Researcher: The target is a bacterial phosphoesterase, possibly one domain of the full protein. Its site spans helices and loops that mix hydrophobic, polar and charged side chains.

Target sequence: MRIAVISDTHDHIANLRAAVTYCNSYQVGLIIHCGDLVSPFMLSELAAFGGAVHLVYGNNPGDKHLISQFCGTRFPGLTHHGDFGALEAAGLKFAFTHYPQLARGMAAQGNFDVVCCGHNHRYQVEKIGETLLINPGELLGKDDQPGFAVLDALSRQVERVEIGDRRQAGVDGK

Starting minibinder, 66 residues: MDENFYYYAYRAGLDAARRGREEPVPSAELRRRFSPEELRRLRELARIYREKIREFFGDELPRYYQ

In silico complex, binder last:
């Protein structure tokens, strides 16, 4: 199973659609979104993914009420965990939070196989003890090339997938 | 530039959609806080948000924000 880790989308519709299209085309079975969506209609973009999506809030949590209300209801394949998430998939234990300092602390505890974060818009993959710490960078493309991470659960290899133009359209437009 | 800029535009667009307005109106605090150029951009984004919100919610919008 391949797991996509995505973060810091900030309502860039075109880049989110490109990421979802990649995931549907390239045998991704699960998406973990580490935060910073604003609008509830971004959930419909994520819902175009054929597998399960798990989300947490970031420091720009958007319309929290409707985002959390529609996950598991209007969009049954989307599960929102609030500020911190955990799950098991493909024999691996995952934790995910928006904040790298919290994620690093969780990785150091050794209770998870993979810890995912975002926030700083920086792609970084690091091993802390036996735990893989993944920051997928940003889908927005503000500070770096827009992209995300794909984990192969069997090999534990992480691939950076770069997508889109940094300033291409969508709700942002800019 | 402000990390909350998208949220402010979203809120203005949501308010316009709820009230049936063609033109989003930023709050008095945002009008004091942002330059005329930033307010023009914010209103432009808010108009886009209004349309996306109307497409997404349709007739259900009043049910969520009464």
């Amino acid at each position: 199973m391949r797991i996509a880790v995505i973060s810091d989308t900030h309502d860039h519709i075109a880049n989110l659609r490109a990421a979802v299209t990649y995931c549907n085309s390239y045998q991704v079975g699960l998406i973990i979104h580490c935060g910073d969506l604003v609008s509830p209609f971004m959930l419909s973009e994520l819902a175009a993914f054929g597998g399960a999506v798990h989300l947490v809030y970031g420091n720009n949590p958007g319309d929290k009420h409707l985002i959390s209300q529609f996950c598991g209801t209007r969009f049954p394949g989307l599960t929102h965990h609030g500020d911190f998430g955990a799950l098991e998939a493909a024999g691996l234990k995952f934790a995910f939070t928006h904040y790298p300092q919290l994620a690093r602390g969780m990785a150091a505890q050794g209770n998870f196989d993979v810890v995912c974060c975002g926030h700083n818009h920086r792609y970084q993959v690091e091993k802390i003890g036996e735990t893989l710490l993944i920051n997928p960078g940003e889908l927005l493309g503000k500070d770096d090339q827009p992209g995300f991470a794909v984990l192969d659960a069997l090999s534990r290899q992480v691939e950076r997938v770069e997508i889109g133009d940094r300033r291409q359209a969508g709700v942002d437009g800019k | 530039m402000d990390e909350n800029f998208y949220y402010y535009a979203y809120r203005a667009g949501l308010d316009a959609a709820r009230r049936g307005r063609e033109e989003p109106v930023p709050s008095a605090e945002l009008r004091r806080r942002f330059s005329p150029e930033e307010l023009r951009r914010l209103r432009e984004l808010a108009r886009i948000y209004r349309e996306k919100i109307r497409e997404f919610f349709g007739d259900e919008l009043p049910r969520y924000y009464q």

Modeller: All structures and binding effects here are computational predictions, with no experimental measurement behind them. Each mutant is built on the running best and compared with it.

Researcher: What happens with Y to H at position 10 and Y to W at position 49 of the binder?

Modeller: A predicted loss, with no reliable bound arrangement. Y10 in helix 1 had rested on target V38, S39 and P40 and hydrogen-bonded to D63. Y49 in helix 3 had bonded to target D11 and touched F41 and V171. Either replacement could be responsible.

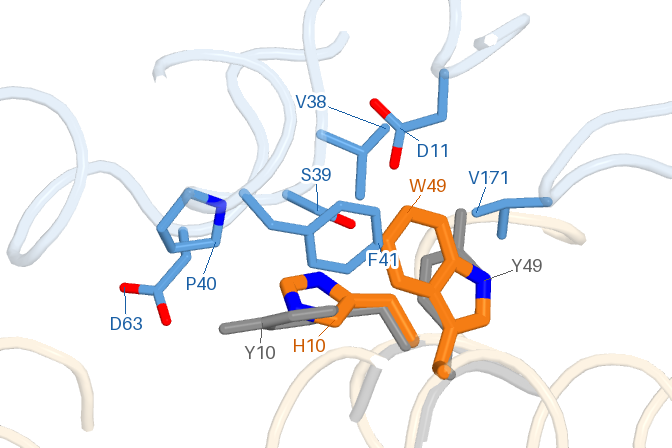
Y to H at position 10 and Y to W at position 49 near target D11, P40 and D63, overlaid on the earlier pose, with old side chains gray, new ones orange and target residues blue. These views use one predicted model apiece and draw its polar contacts as dashes; only those that persist from model to model count as bonds in the text.

Researcher: And I to F at position 48?

Modeller: It is predicted to be tolerated, without benefit. This helix 3 side chain trades target V171 for I13 as the binder shifts, perhaps an even hydrophobic exchange. The starting design stays.

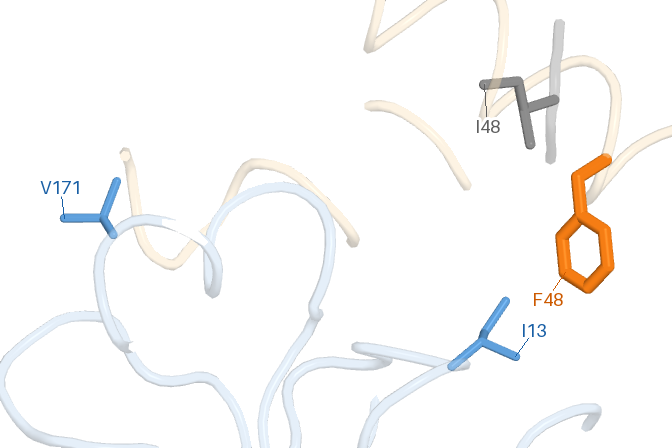
I to F at position 48, with target I13 and V171.

Researcher: What about N to G at position 4, E to A at position 37 and K to G at position 52?

Modeller: The modelled interaction gets weaker, and the binder's placement becomes uncertain. N4 only grazed the target and E37 had no lasting contact, but K52 lay against target I13, F41 and V171. Losing that long side chain is a plausible cause, though not isolated.

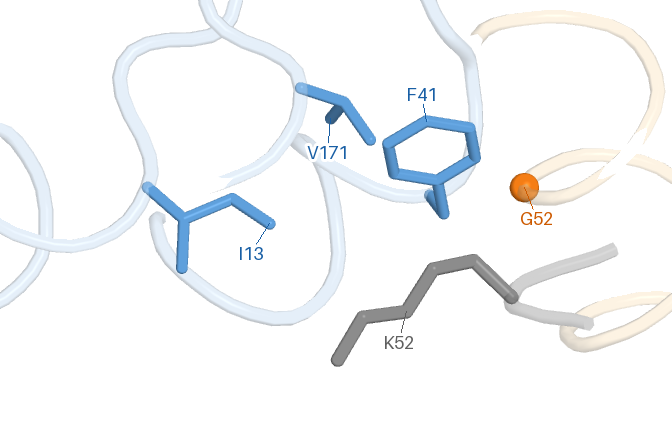
K to G at position 52, with target I13, F41 and V171.

Researcher: Y to N at position 49?

Modeller: A predicted gain makes this the running best. Asparagine keeps contact with target F41 but gives up the D11 hydrogen bond. Binder Y6 gains target H10, V38 and L140, while some other contacts lapse. The smaller residue may let helix 1 settle better.

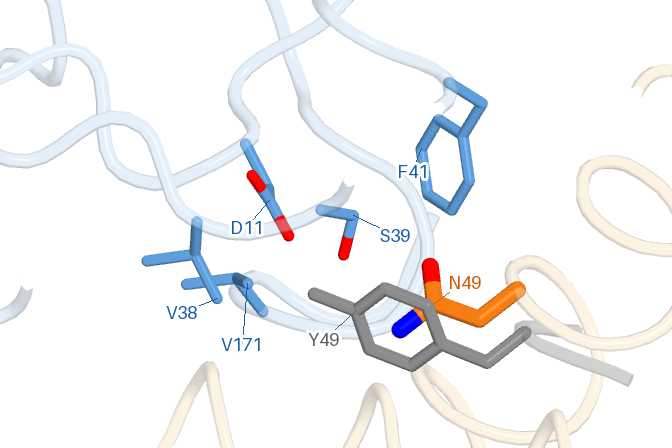
Y to N at position 49, with target D11, F41 and V171.

Researcher: K to R at position 52?

Modeller: The modelled interaction gets stronger, and R52 is carried forward. Both side chains lie on target I13 and F41, but lysine's charge sat close to target R17. Arginine, though also positive, avoids that approach, which may ease repulsion.

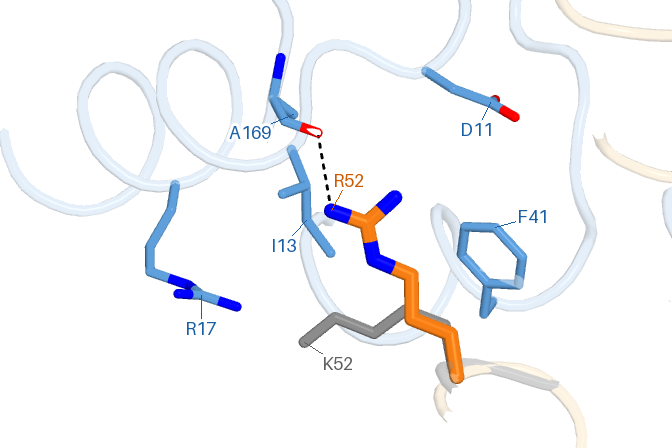
K to R at position 52, with target I13, R17 and F41.

Researcher: How do F to W at position 57 and Y to L at position 64 fare?

Modeller: They bring a large predicted loss. W57 meets target P40, L66 and F70 as phenylalanine did, while L64, in the terminal loop, loses tyrosine's hydrogen bond to target D63. The extra ring bulk, the missing hydroxyl or both may matter.

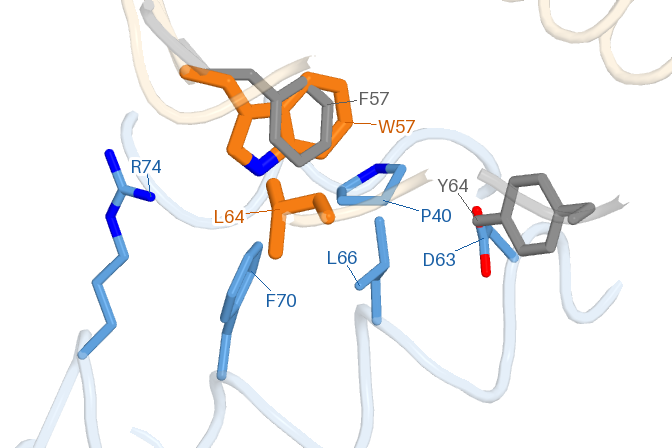
F to W at position 57 and Y to L at position 64, with target P40, D63, L66 and F70.

Researcher: Y to N at position 6, with Y to R at position 64?

Modeller: The pair is predicted to be very damaging, leaving no dependable pose. Y6 had covered target H10, D11, V38 and L140, and Y64 had bonded to target D63. Neither replacement offers an aromatic surface, but their effects cannot be separated.

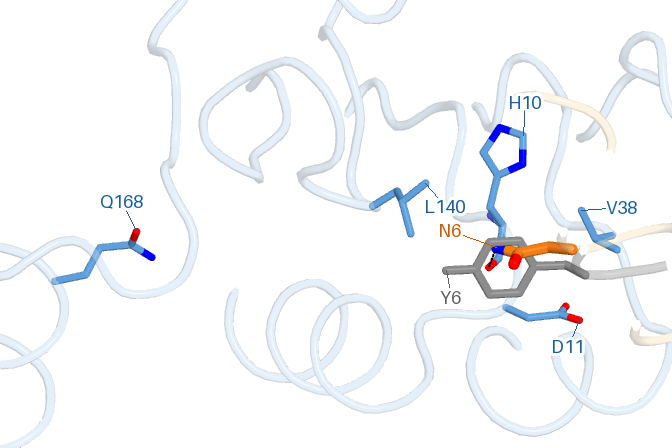
Y to N at position 6, with target H10, D11, V38 and L140.

Researcher: N to G at position 4, with A to L at position 12?

Modeller: This is predicted to be advantageous, and both are kept. Position 4 still only brushes target N60, and position 12 stays off the interface. The contacts do not explain the gain.

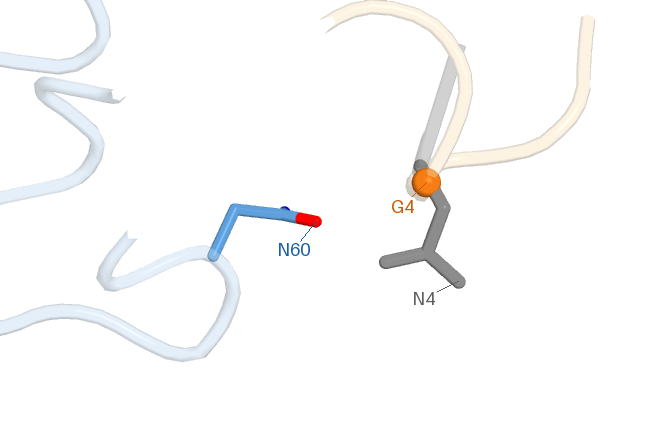
N to G at position 4, with target N60.

Researcher: What of N to Y at position 49, R to G at position 52 and P to D at position 62?

Modeller: The modelled interaction gets much weaker, with no trustworthy placement. N49 and R52 had both touched target F41, and P62 had touched target L66. Undoing the favorable asparagine and stripping away the arginine side chain probably both contribute.

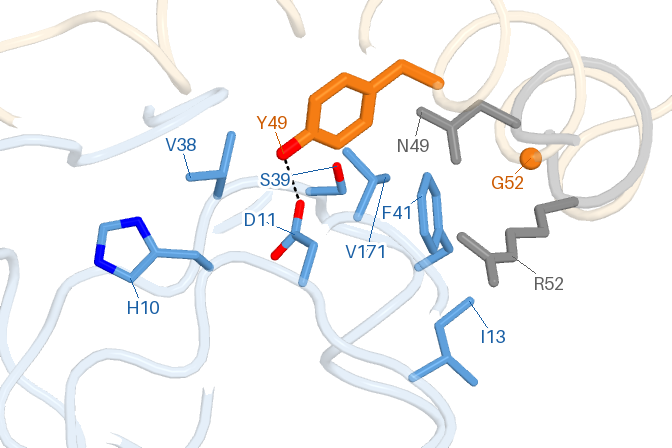
N to Y at position 49 and R to G at position 52, with target I13 and F41.

Researcher: Y to E at position 10, R to K at position 52 and Y to M at position 64?

Modeller: A large predicted loss, and the pose is unresolved. Both tyrosines had hydrogen-bonded to target D63, which glutamate might repel, and lysine reverses an earlier gain. No single replacement can be blamed.

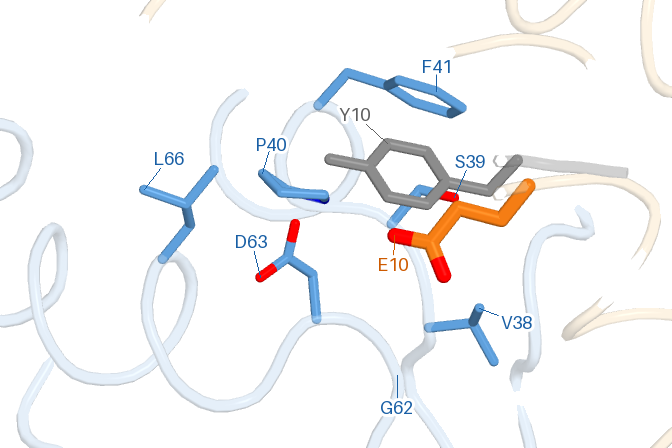
Y to E at position 10, overlaid on the earlier pose, with target S39, P40 and D63.

Researcher: Y to F at position 6, I to K at position 53 and F to M at position 56?

Modeller: Together they are predicted to be severely damaging, and no convincing complex emerges. I53 had leaned on target F41, and F56 had nestled among target P40, F41, F70, R74 and F75. Adding charge and removing a ring probably suits this largely hydrophobic patch poorly, though Y6 also loses its hydroxyl.

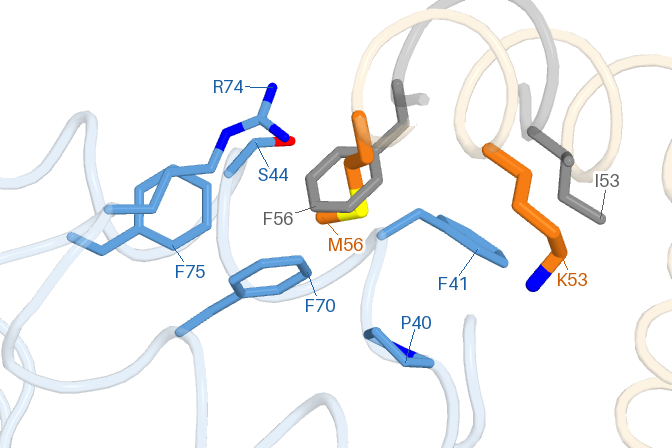
I to K at position 53 and F to M at position 56, with target P40, F41, F70 and F75.

Researcher: Y to I at position 6, plus L to R at position 45?

Modeller: The modelled interaction weakens. I6 reaches target H10, D11 and V38 but no longer L140, and R45 merely skims target D11. The binder shifts, losing its E3 bond to target N59 and its F57 contact with target P40. Isoleucine may be too short here.

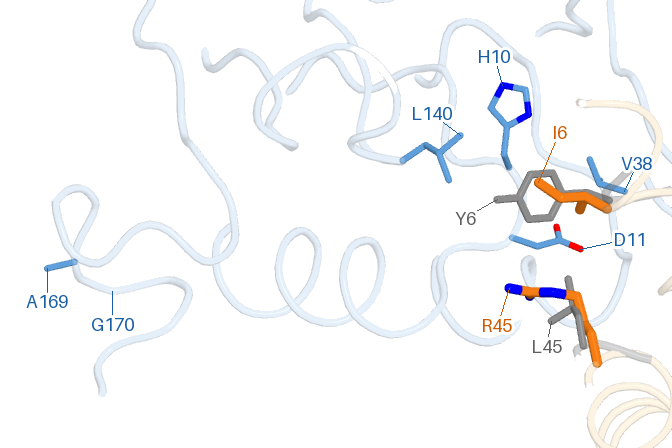
Y to I at position 6 and L to R at position 45, with target H10, D11, V38 and L140.

Researcher: And Y to N at position 10 alone?

Modeller: The predicted loss is large, with no reliable pose. This isolates Y10, which had lain on target S39 and P40 and bonded to D63. Asparagine can form hydrogen bonds but presumably lacks the reach and broad ring surface.

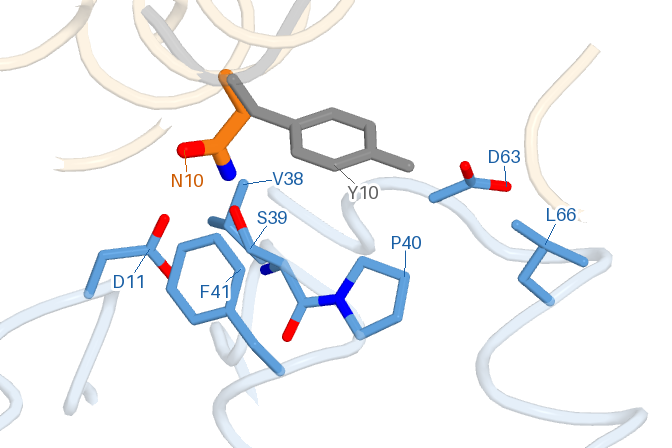
Y to N at position 10, overlaid on the earlier pose, with target S39, P40 and D63.

Researcher: R to H at position 41, with L to S at position 45?

Modeller: That is predicted to be damaging. Neither helix 3 residue had a stable target contact in the running best, and S45 actually gains one with target V171, so the contacts leave this unexplained.

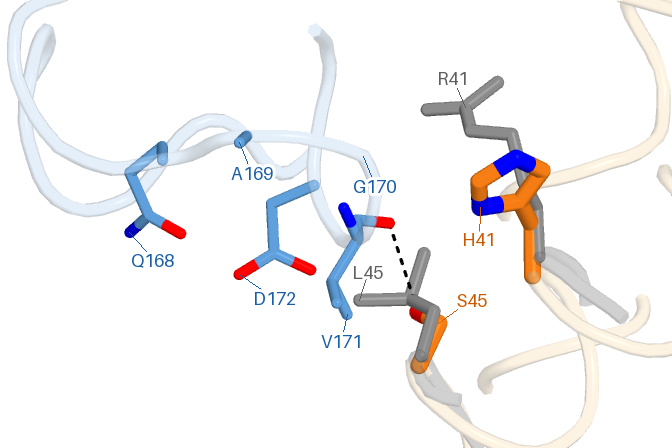
R to H at position 41 and L to S at position 45, with target V171 and D172.

Researcher: A to L at position 17, R to A at position 54 and P to D at position 62?

Modeller: A predicted gain, so all three join the running best. None of the new residues steadily touches the target, and position 62 leaves target L66. Target D63 now hydrogen-bonds to binder Y7 instead of Y10 and Y64. The benefit may be indirect, with no one replacement clearly responsible.

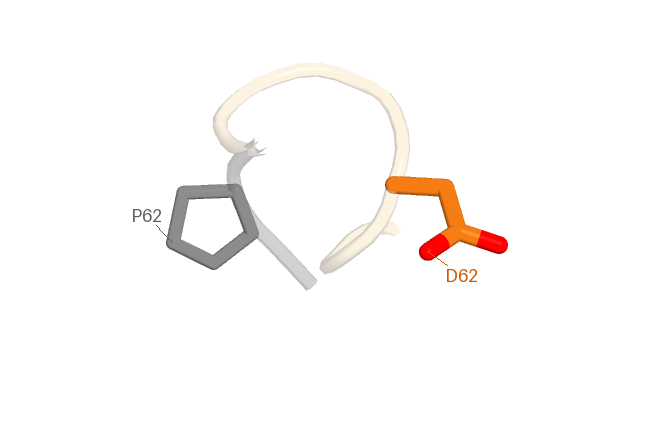
P to D at position 62, with the old binder overlaid on the new pose and no target residue near enough to draw.

Researcher: A to L at position 16, with I to V at position 48?

Modeller: The modelled interaction is essentially unchanged, and neither is kept. L16 makes no lasting contact, and V48 only grazes target V171 and K174.

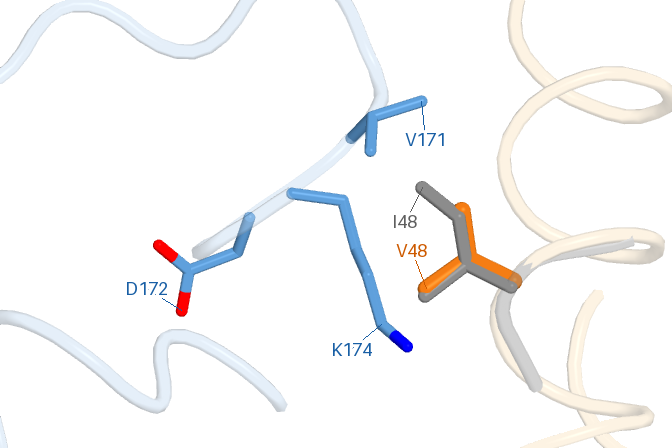
I to V at position 48, with target V171, D172 and K174.

Researcher: R to L at position 31, with I to E at position 48?

Modeller: The pair is predicted to be tolerated, but is not carried forward. Position 31, in helix 2, and position 48 lack steady target contacts before and after, which may explain why changing their charges matters little.

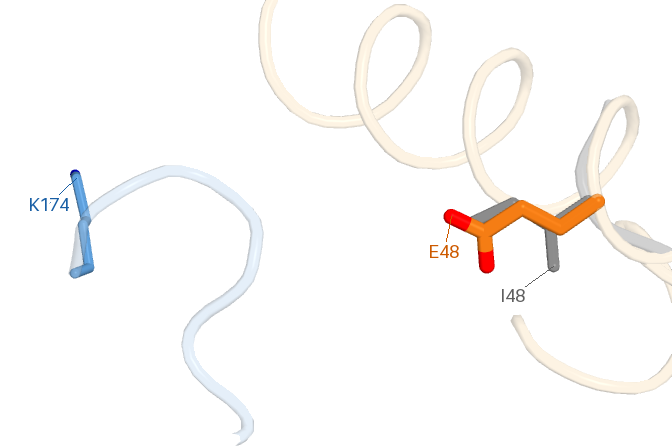
I to E at position 48, with target K174.

Researcher: What does F to Y at position 56 do?

Modeller: It makes the modelled interaction far weaker. Tyrosine gains hydrogen bonds to target R17 and E45 and still touches F41, but loses packing against P40, F70, R74 and F75. Accommodating the hydroxyl apparently draws the ring out of its hydrophobic seat, and the new bonds do not compensate.

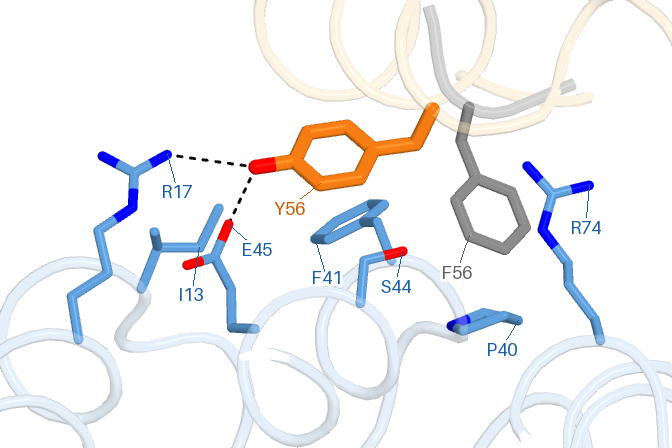
F to Y at position 56, with target R17, P40, F41, E45 and R74.

Researcher: E to Q at position 44?

Modeller: The predicted effect is neutral, so E44 stays. It had only brushed target K174, and glutamine makes no lasting contact, suggesting that this charge pair contributes little.

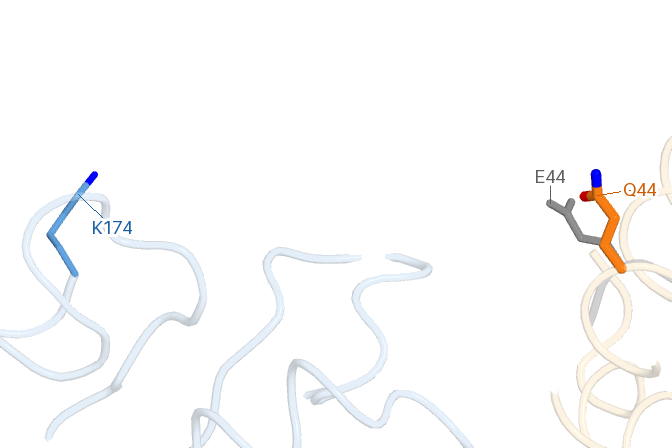
E to Q at position 44, with target K174.

Researcher: Which design is best overall?

Modeller: The one carrying G4, L12, L17, N49, R52, A54 and D62. It shows a large predicted gain over the start, and its interface is modelled with confidence.

Final sequence: MDEGFYYYAYRLGLDALRRGREEPVPSAELRRRFSPEELRRLRELARINRERIAEFFGDELDRYYQ

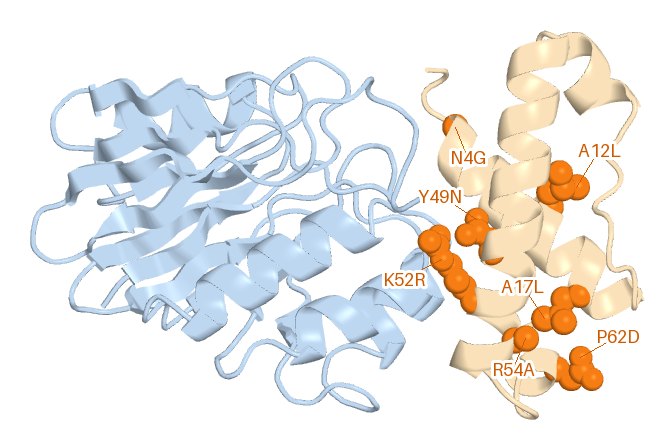
The whole final complex, with the target pale blue, the binder pale orange and side chains that differ from the start as orange spheres.

Researcher: So what does this target want from a binder?

Modeller: The predictions favor hydrophobic cover for target P40, F41, F70 and F75, supplied by binder F56 with I53 and F57 alongside. Near target F41, they prefer asparagine to tyrosine at binder position 49, and arginine to lysine at 52.

On helix 1 they favor Y10 against target S39 and P40, and probably Y6 against target H10, V38 and L140. In the final model, binder Y7 and Y65 hydrogen-bond to target D63, binder R11 forms a salt bridge with it, and binder Y64 lies on target L66 and F70. Support for Y6, I53, F57 and Y64 comes only from combined replacements, while Y7, R11 and Y65 are untested.

Binder positions 44 and 48 appear permissive. The predictions argue against adding a hydroxyl at 56 or shrinking Y10, and less certainly against glycine at 52 or a positive charge at 53.